User: An isoleucine on one helix of my target, an LLM class flavin-dependent oxidoreductase from the Terrabacteria group, lies between two helices of an 80-residue minibinder.

The target sequence is: MIKVAVMMSATIRDGGGFLAEVRALEAAGAEMIGLDGDGPEHQIIVGAIAAVTQRVRLRIGAPDHAAILQQLSRGRVVVGEPEGETWVKVPIPPDKSAWAATLADQEAAGATGIIVAWDPRLVDLLRNPEPDDRSDLLMSTG

The starting binder is: SEAIREMLEEIFDRLLENFGFRDDEDVIRFLRDEGGEDPEVADFLREMIMLYKEINGEDVDEDDIDEEDVEEFLRELRRR

This is the structural model for those sequences.
């Protein structure tokens, strides 16, 4: 099954809401979470993502503070591109049919997973990937 | 901002859990010992405190973070 990585935005208006969304993405089955952008707060936000998650991999762009982030995350930090994996950036599709098509296309192309920018629909897309008029058989073993 | 304060609280809570610290007093003792066998963690904690102060409009150097600064930071962090 193709995997999903989510790139969160560093522009945050509500820290509790942001972290709750991060936890919800993990619970919905996101494989990897990263943080877009840079700035003085970036390291704090990445650290907080590490601190509130249990299973999701944490993608960082550079090895700065990787050792402490590995401690905070209990071994889930990935620096740059994971070795032996193919991750493809795609725009978030407009609806569930387009989502299912994107997943199928990238899986057929041999990708390990897709990378999407955070969108408020992602938790639902991860939990309920079936479109109104598509077949789940194309996306699973059945 | 308030978002950053909430995030720092989560980081420090995870550090308490990961290092077996029972409370913020253990963090203070850890920093007083310059992290003991884990100086990189102590440096990270001081960097976080410095960044928090900078975000709140203070111009502080990481090397200027003393024990009183740590106590004040943790007190502010835990205020609800």
């Amino acid at each position: 099954m193709i995997k999903v990585a989510v790139m969160m935005s560093a522009t945050i208006r509500d820290g509790g809401g942001f972290l709750a969304e991060v936890r919800a993405l993990e619970a919905a089955g996101a494989e990897m979470i990263g943080l877009d952008g840079d700035g003085p707060e970036h390291q704090i936000i990445v650290g907080a993502i590490a601190a509130v998650t249990q299973r999701v991999r944490l993608r960082i762009g550079a090895p700065d503070h990787a050792a402490i982030l590995q401690q905070l995350s209990r071994g889930r930090v990935v620096v740059g591109e994971p070795e032996g994996e193919t991750w493809v950036k795609v725009p978030i599709p407009p609806d569930k049919s387009a989502w299912a098509a994107t997943l199928a296309d990238q899986e057929a192309a041999g990708a390990t997973g897709i990378i999407v920018a955070w969108d408020p629909r992602l938790v639902d897309l991860l939990r309920n990937p079936e479109p109104d008029d598509r077949s789940d058989l194309l996306m699973s073993t059945g | 901002s308030e978002a950053i304060r909430e995030m720092l609280e989560e980081i420090f809570d995870r550090l308490l859990e990961n290092f077996g610290f029972r409370d913020d007093e253990d963090v203070i003792r850890f920093l007083r010992d310059e992290g003991g066998e884990d100086p990189e963690v102590a440096d990270f904690l001081r960097e976080m405190i410095m960044l928090y102060k900078e975000i709140n409009g203070e111009d502080v150097d990481e090397d200027d973070i003393d024990e009183e600064d740590v106590e004040e930071f943790l007190r502010e962090l835990r205020r609800r």

How does the binder sit?

Reply: Its first and third helices flank that residue, the target's Ile44, and the first runs on toward the target's Leu72 and Arg74. All structures and outcomes here are computed predictions, with no experiment behind them.

User: What does Glu10→Trp/Ile11→Phe/Arg14→Met/Val41→Ile do to the binder?

Reply: Computed binding drops sharply. Met14 cannot make the arginine's hydrogen bonds to the target backbone, Phe11 loses the target's Ala48, and the binder's links to target Arg74 vanish. Any of these could contribute. The starting design stays.

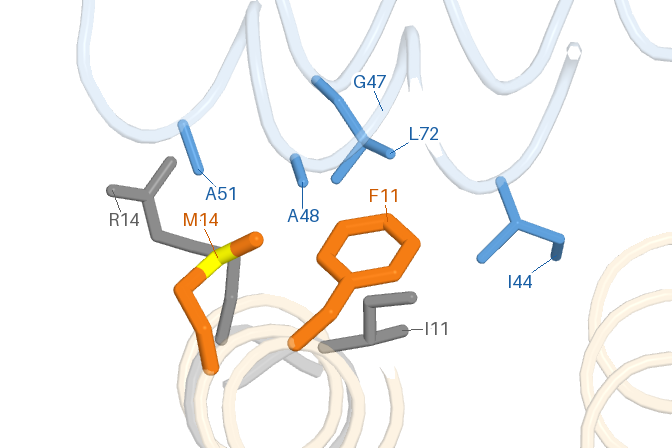
Binder Arg14→Met and Ile11→Phe by target Ile44, Ala51 and Leu72, with the old binder overlaid on the new pose, old side chains gray, new ones orange and target residues blue. These views use one predicted model apiece and draw its polar contacts as dashes; some don't hold up in repeat predictions, and the text doesn't count them.

User: And Asn18→Glu?

Reply: Computed binding is about the same. The binder trades hydrogen bonds to the target's Gln71 backbone and Arg74 for a salt bridge with that arginine, apparently an even exchange. It is not kept.

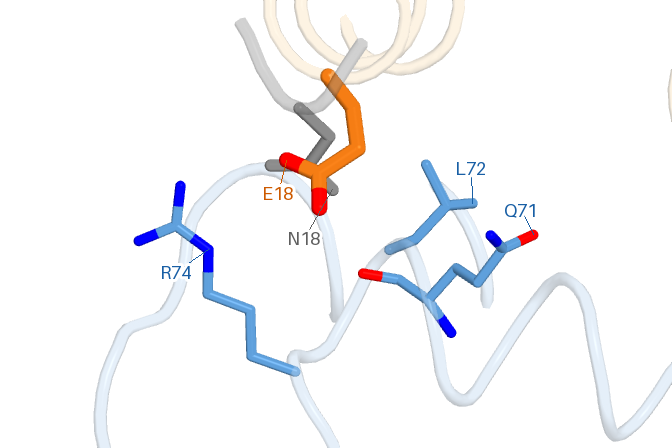
Binder Asn18→Glu with target Gln71, Leu72 and Arg74.

User: What about Leu8→Met?

Reply: It lowers computed binding and is dropped. Methionine still touches the target's Ile44, but binder Ile11 loses target Leu72, and binder Arg14 loses two backbone hydrogen bonds. The longer side chain may nudge the first helix.

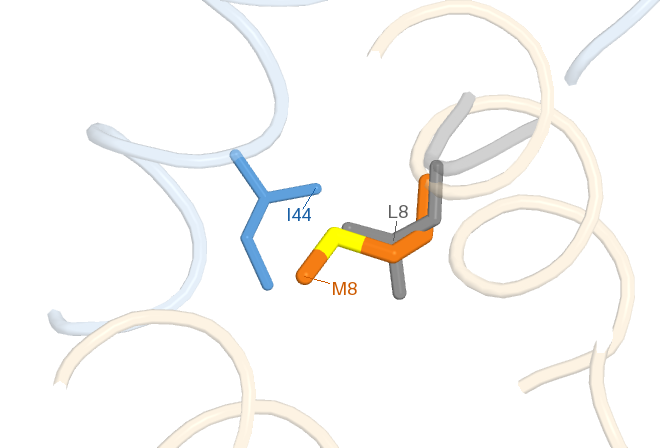
Binder Leu8→Met with target Ile44.

User: How does Asn18→Val fare?

Reply: Computed binding goes up, making this the best design so far. Valine gives up asparagine's hydrogen bonds and rests against the target's Gln71, while binder Phe44 gains target His65. Compact nonpolar packing may be worth more here than polar bonds that compete with water.

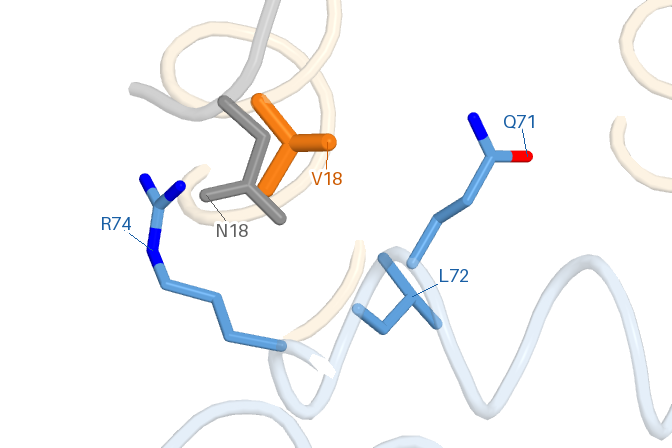
Binder Asn18→Val with target Gln71, Leu72 and Arg74.

User: With Val18 in place, what does Met7→Phe do?

Reply: Computed binding holds level, so methionine stays. The ring keeps the target's Ile12, Phe18, Ile45 and Ala48 and adds Gly15, Leu19 and Ile44. This greasy pocket accepts an aromatic, but the extra contact brings no evident gain.

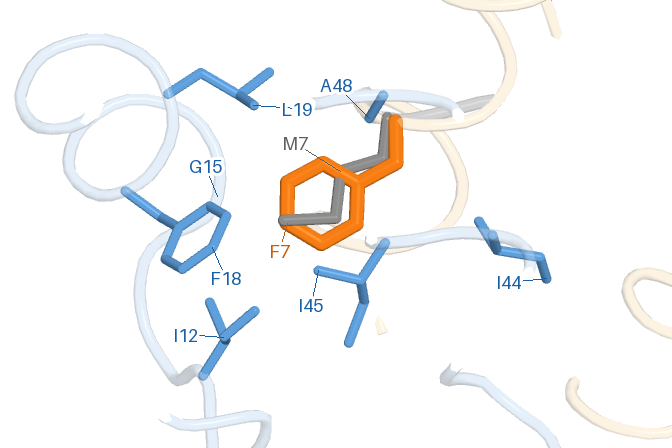
Binder Met7→Phe among target Ile12, Phe18, Leu19 and Ile45.

User: And Glu17→Lys/Met48→Thr/Leu51→Ile/Ile55→Met?

Reply: There is little change in computed binding, and the set is left behind. Lys17 loses the salt bridge to the target's Arg74, while Thr48 hydrogen-bonds to target Gln43 and Ile51 reaches target Ile44. Gains and losses may cancel.

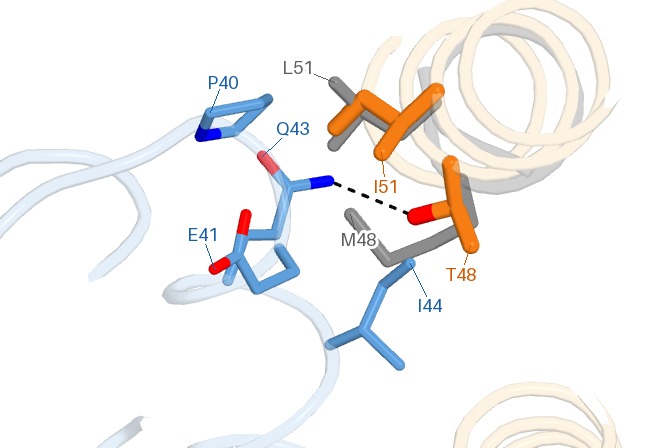
Binder Leu51→Ile and Met48→Thr with target Pro40, Gln43 and Ile44.

User: What happens with Leu15→Lys/Phe44→Tyr/Glu47→Lys/Leu51→Lys?

Reply: Computed binding falls steeply, so none is kept. Lys51 gains a salt bridge to the target's Glu41, but Lys15 brings positive charge near target Arg76, binder Arg14 loses target Leu72, and Tyr44 loses target His65. Repulsion and disturbed packing are both plausible causes.

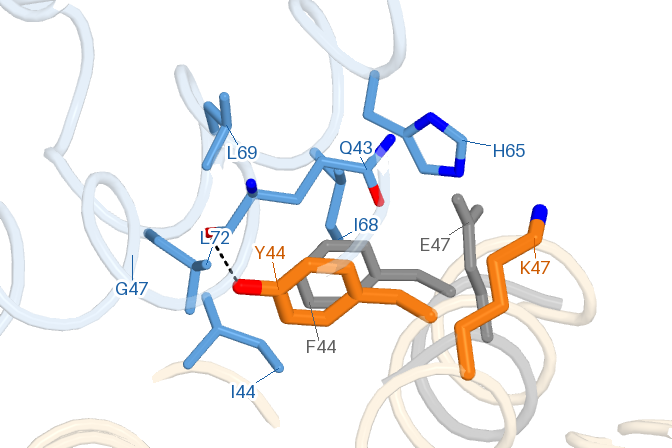
Binder Phe44→Tyr and Glu47→Lys with target Gln43, His65, Ile68 and Leu72.

User: What about Glu6→Leu?

Reply: Computed binding hardly moves, and Glu6 stays. Leucine removes a negative charge near the target's Asp14, but also a hydrogen bond to the target's Gly16 backbone, and it only grazes the surface. The two effects may offset each other.

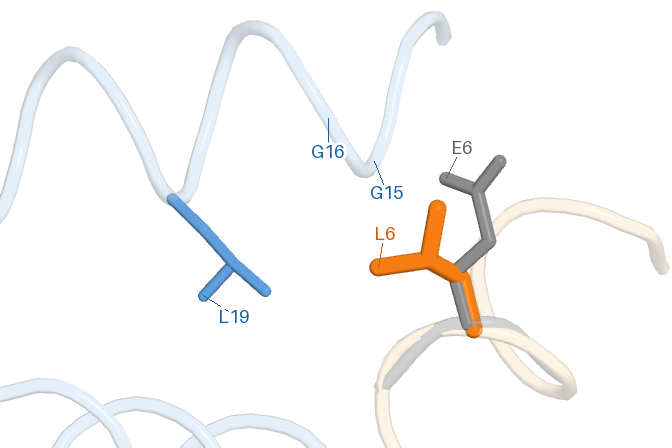
Binder Glu6→Leu with target Gly15, Gly16 and Leu19.

User: And Met7→Asn/Glu17→Ile/Val18→Ala/Leu51→Arg?

Reply: Computed binding goes far down, and the set is discarded. No reliable pose emerges, so the new contacts are unknown. Putting polar asparagine where methionine filled the pocket by the target's Phe18 is one suspect among the four.

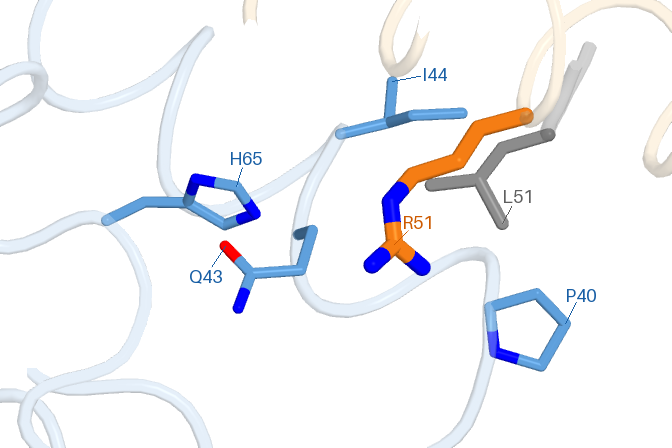
Binder Leu51→Arg laid onto the earlier pose, near target Pro40, Gln43 and Ile44.

User: What does Met7→Leu do?

Reply: It raises computed binding and joins Val18 in the best design so far. Leucine keeps the target's Ile45 and Ala48 and exchanges Ile12 and Phe18 for Gly15, Leu19 and Ile44. Phenylalanine reached those too, so leucine's advantage may lie in its compact shape. The gain comes even though binder Glu17 loses its salt bridge.

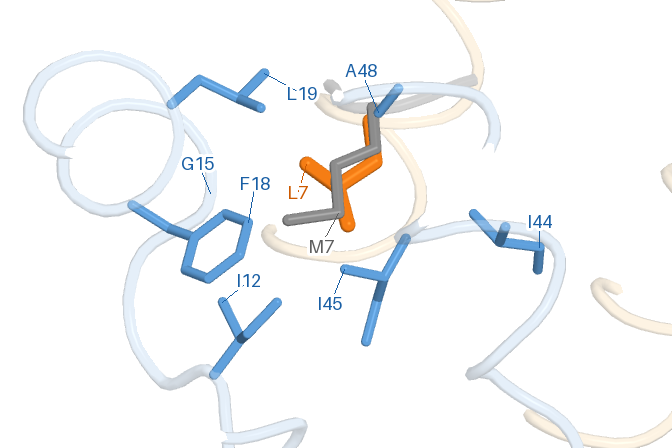
Binder Met7→Leu among target Gly15, Leu19, Ile44, Ile45 and Ala48.

User: From there, how about Leu7→Asn/Leu15→Phe/Glu17→Ala/Val41→Gly?

Reply: The drop in computed binding is large, with no dependable pose, so the set goes. Asn7 again replaces a hydrophobic anchor, and glycine could loosen the binder's third helix, but neither is tested alone.

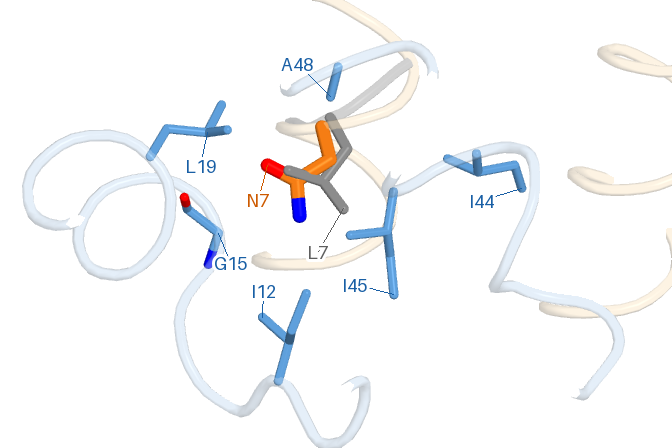
Binder Leu7→Asn laid onto the earlier pose, near target Leu19, Ile45 and Ala48.

User: And Ala3→Ile/Glu6→Lys/Glu40→Lys/Glu54→Phe?

Reply: Computed binding sinks a long way, and none carries forward. Ile3 spreads along the target's loop from Ile12 to Gly15, while Lys6 loses glutamate's backbone hydrogen bonds and binder Leu7 leaves target Ile44 and Ile45. Lys40 and Phe54 find no lasting contact. Bulk at position 3 may lift the helix.

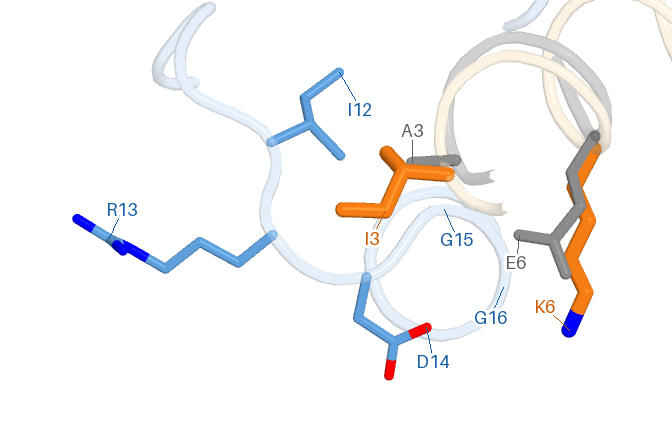
Binder Ala3→Ile and Glu6→Lys along target Ile12 to Gly16.

User: What about Glu40→Lys alone?

Reply: Computed binding is essentially unchanged, and Glu40 stays. Lysine lies against the target's Ile68, which glutamate only brushed. By itself, this charge reversal does not account for the previous design's fall.

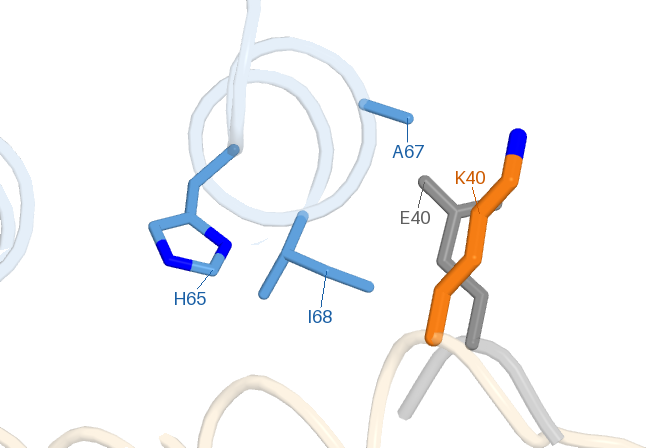
Binder Glu40→Lys with target His65, Ala67 and Ile68.

User: And Glu40→Leu?

Reply: Down goes computed binding, by a wide margin, so it is dropped. Leucine scarcely reaches the target's Ile68, while binder Leu7 loses target Ile44 and binder Ile55 loses target Glu41. These small shifts do not explain so large a fall.

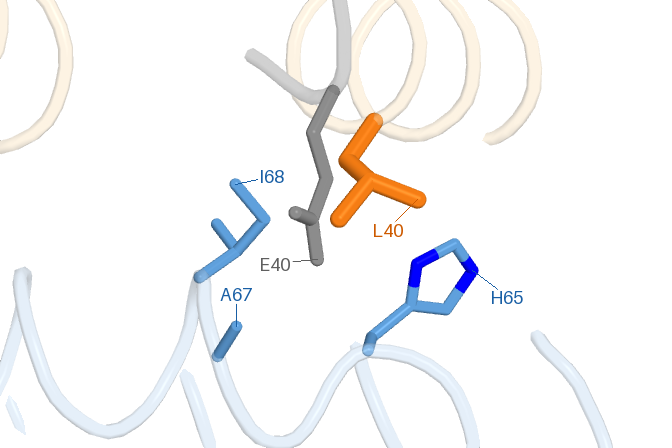
Binder Glu40→Leu with target His65, Ala67 and Ile68.

User: How does Leu51→Asp do?

Reply: It leaves computed binding about where it was and is not adopted. Leucine packed against the target's Pro40 and Ile44, whereas aspartate only skims them, suggesting that this packing contributes little.

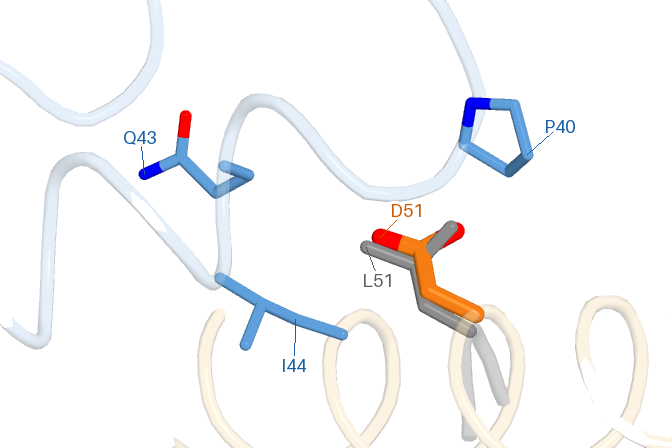
Binder Leu51→Asp with target Pro40, Gln43 and Ile44.

User: What about Glu6→Asp/Leu51→Gln/Glu54→Asp/Ile55→Val?

Reply: Computed binding declines heavily, and the set is rejected. Asp6 stays near the target's Asp14 but loses the hydrogen bond to target Gly15. Gln51 shifts to target Glu41, and Asp54 and Val55 have no stable contact. Several small losses may add up.

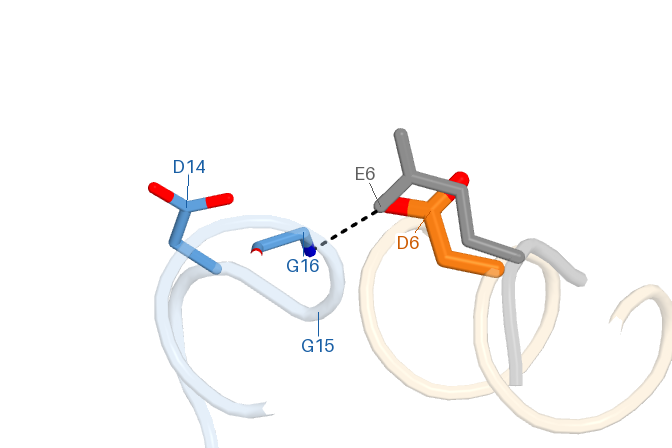
Binder Glu6→Asp with target Asp14, Gly15 and Gly16.

User: And Ala3→Tyr/Ile4→Phe/Val18→Asn/Glu40→Tyr?

Reply: Computed binding plunges and the pose becomes uncertain, so none is retained. Two rings might crowd the start of the first helix, which sat by the target's Asp14 and Glu41, and Asn18 undoes an earlier gain. Their shares cannot be separated.

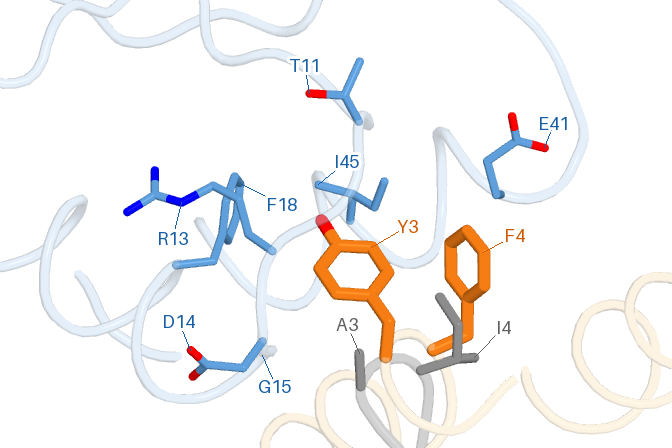
Binder Ala3→Tyr and Ile4→Phe near target Asp14, Phe18 and Glu41.

User: What comes of Glu6→Asn/Val18→Thr/Glu40→Leu/Glu47→Ser?

Reply: Computed binding stays roughly level, and the set is not kept. Thr18 preserves valine's packing on the target's Gln71 and Leu72, Ser47 still hydrogen-bonds to target His65, and Asn6 only brushes target Gly16. Leu40 now packs against target Ile68, so its cost appears to depend on the accompanying substitutions.

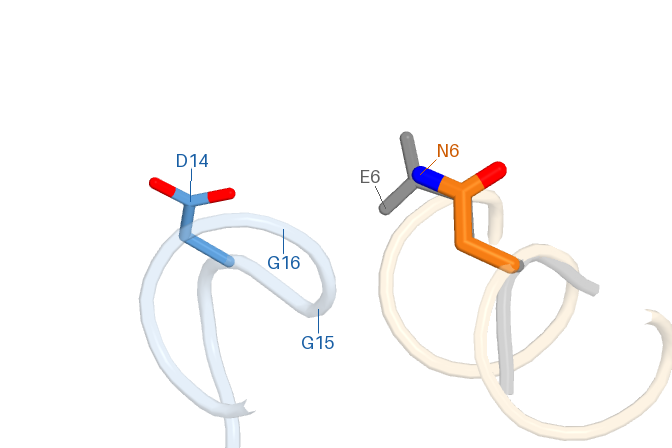
Binder Glu6→Asn with target Asp14, Gly15 and Gly16.

User: And Ile11→Thr/Glu47→Asp/Asp63→Glu/Asp66→Thr?

Reply: Computed binding rises, and all four carry forward. Thr11 keeps isoleucine's packing on the target's Ile44 and Gly47 and adds hydrogen bonds to the backbone of target Ile44 and Ala48. Asp47 retains the hydrogen bond to target His65 and gains target Pro40. Glu63 and Thr66 sit in a binder loop with no regular target contact. The new hydrogen bonds are a plausible cause, but no substitution is isolated.

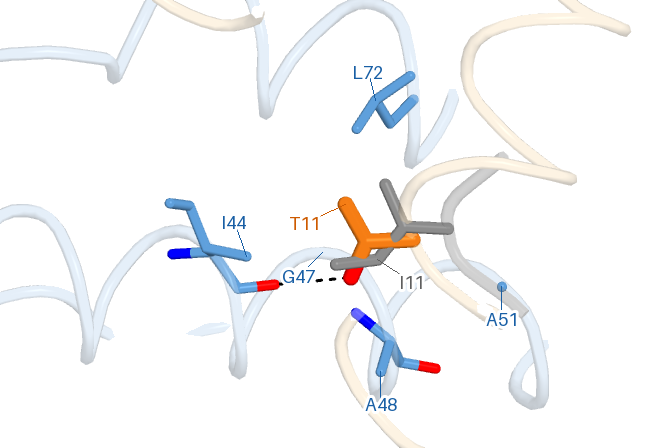
Binder Ile11→Thr with target Ile44, Gly47 and Ala48.

User: Which design is best overall?

Reply: The one carrying Met7→Leu/Ile11→Thr/Asn18→Val/Glu47→Asp/Asp63→Glu/Asp66→Thr. Its computed binding is far above the start's, and its interface is predicted with confidence.

Its sequence is: SEAIRELLEETFDRLLEVFGFRDDEDVIRFLRDEGGEDPEVADFLRDMIMLYKEINGEDVDEEDITEEDVEEFLRELRRR

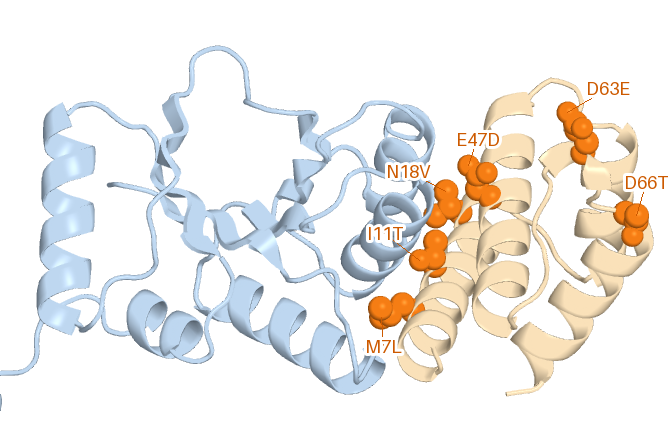
The whole final complex, with the target pale blue, the binder pale orange and side chains that differ from the start as orange spheres.

User: So what does this target want from a binder?

Reply: The predictions favor a hydrophobic anchor at binder position 7, preferably leucine, in the pocket formed by the target's Ile12, Phe18, Leu19, Ile45 and Ala48. They also favor a compact residue such as valine at binder position 18, against target Gln71 and Leu72. These two gains each come from a single substitution.

Between them, the best design has Thr11 and Arg14 hydrogen-bonding to the target backbone, and leucine is preferred to methionine at position 8. On the third helix, binder Phe44 covers the target's Ile44, Ile68 and Leu72, while binder Asp47 bonds to target His65. Binder position 51 tolerates aspartate, and salt bridges to target Arg74 appear dispensable.

The predictions argue against leucine at binder position 40 as a lone substitution. Asparagine at 7, bulky residues at 3 and lysine at 15 are also worth avoiding, though the evidence against them comes only from combined substitutions.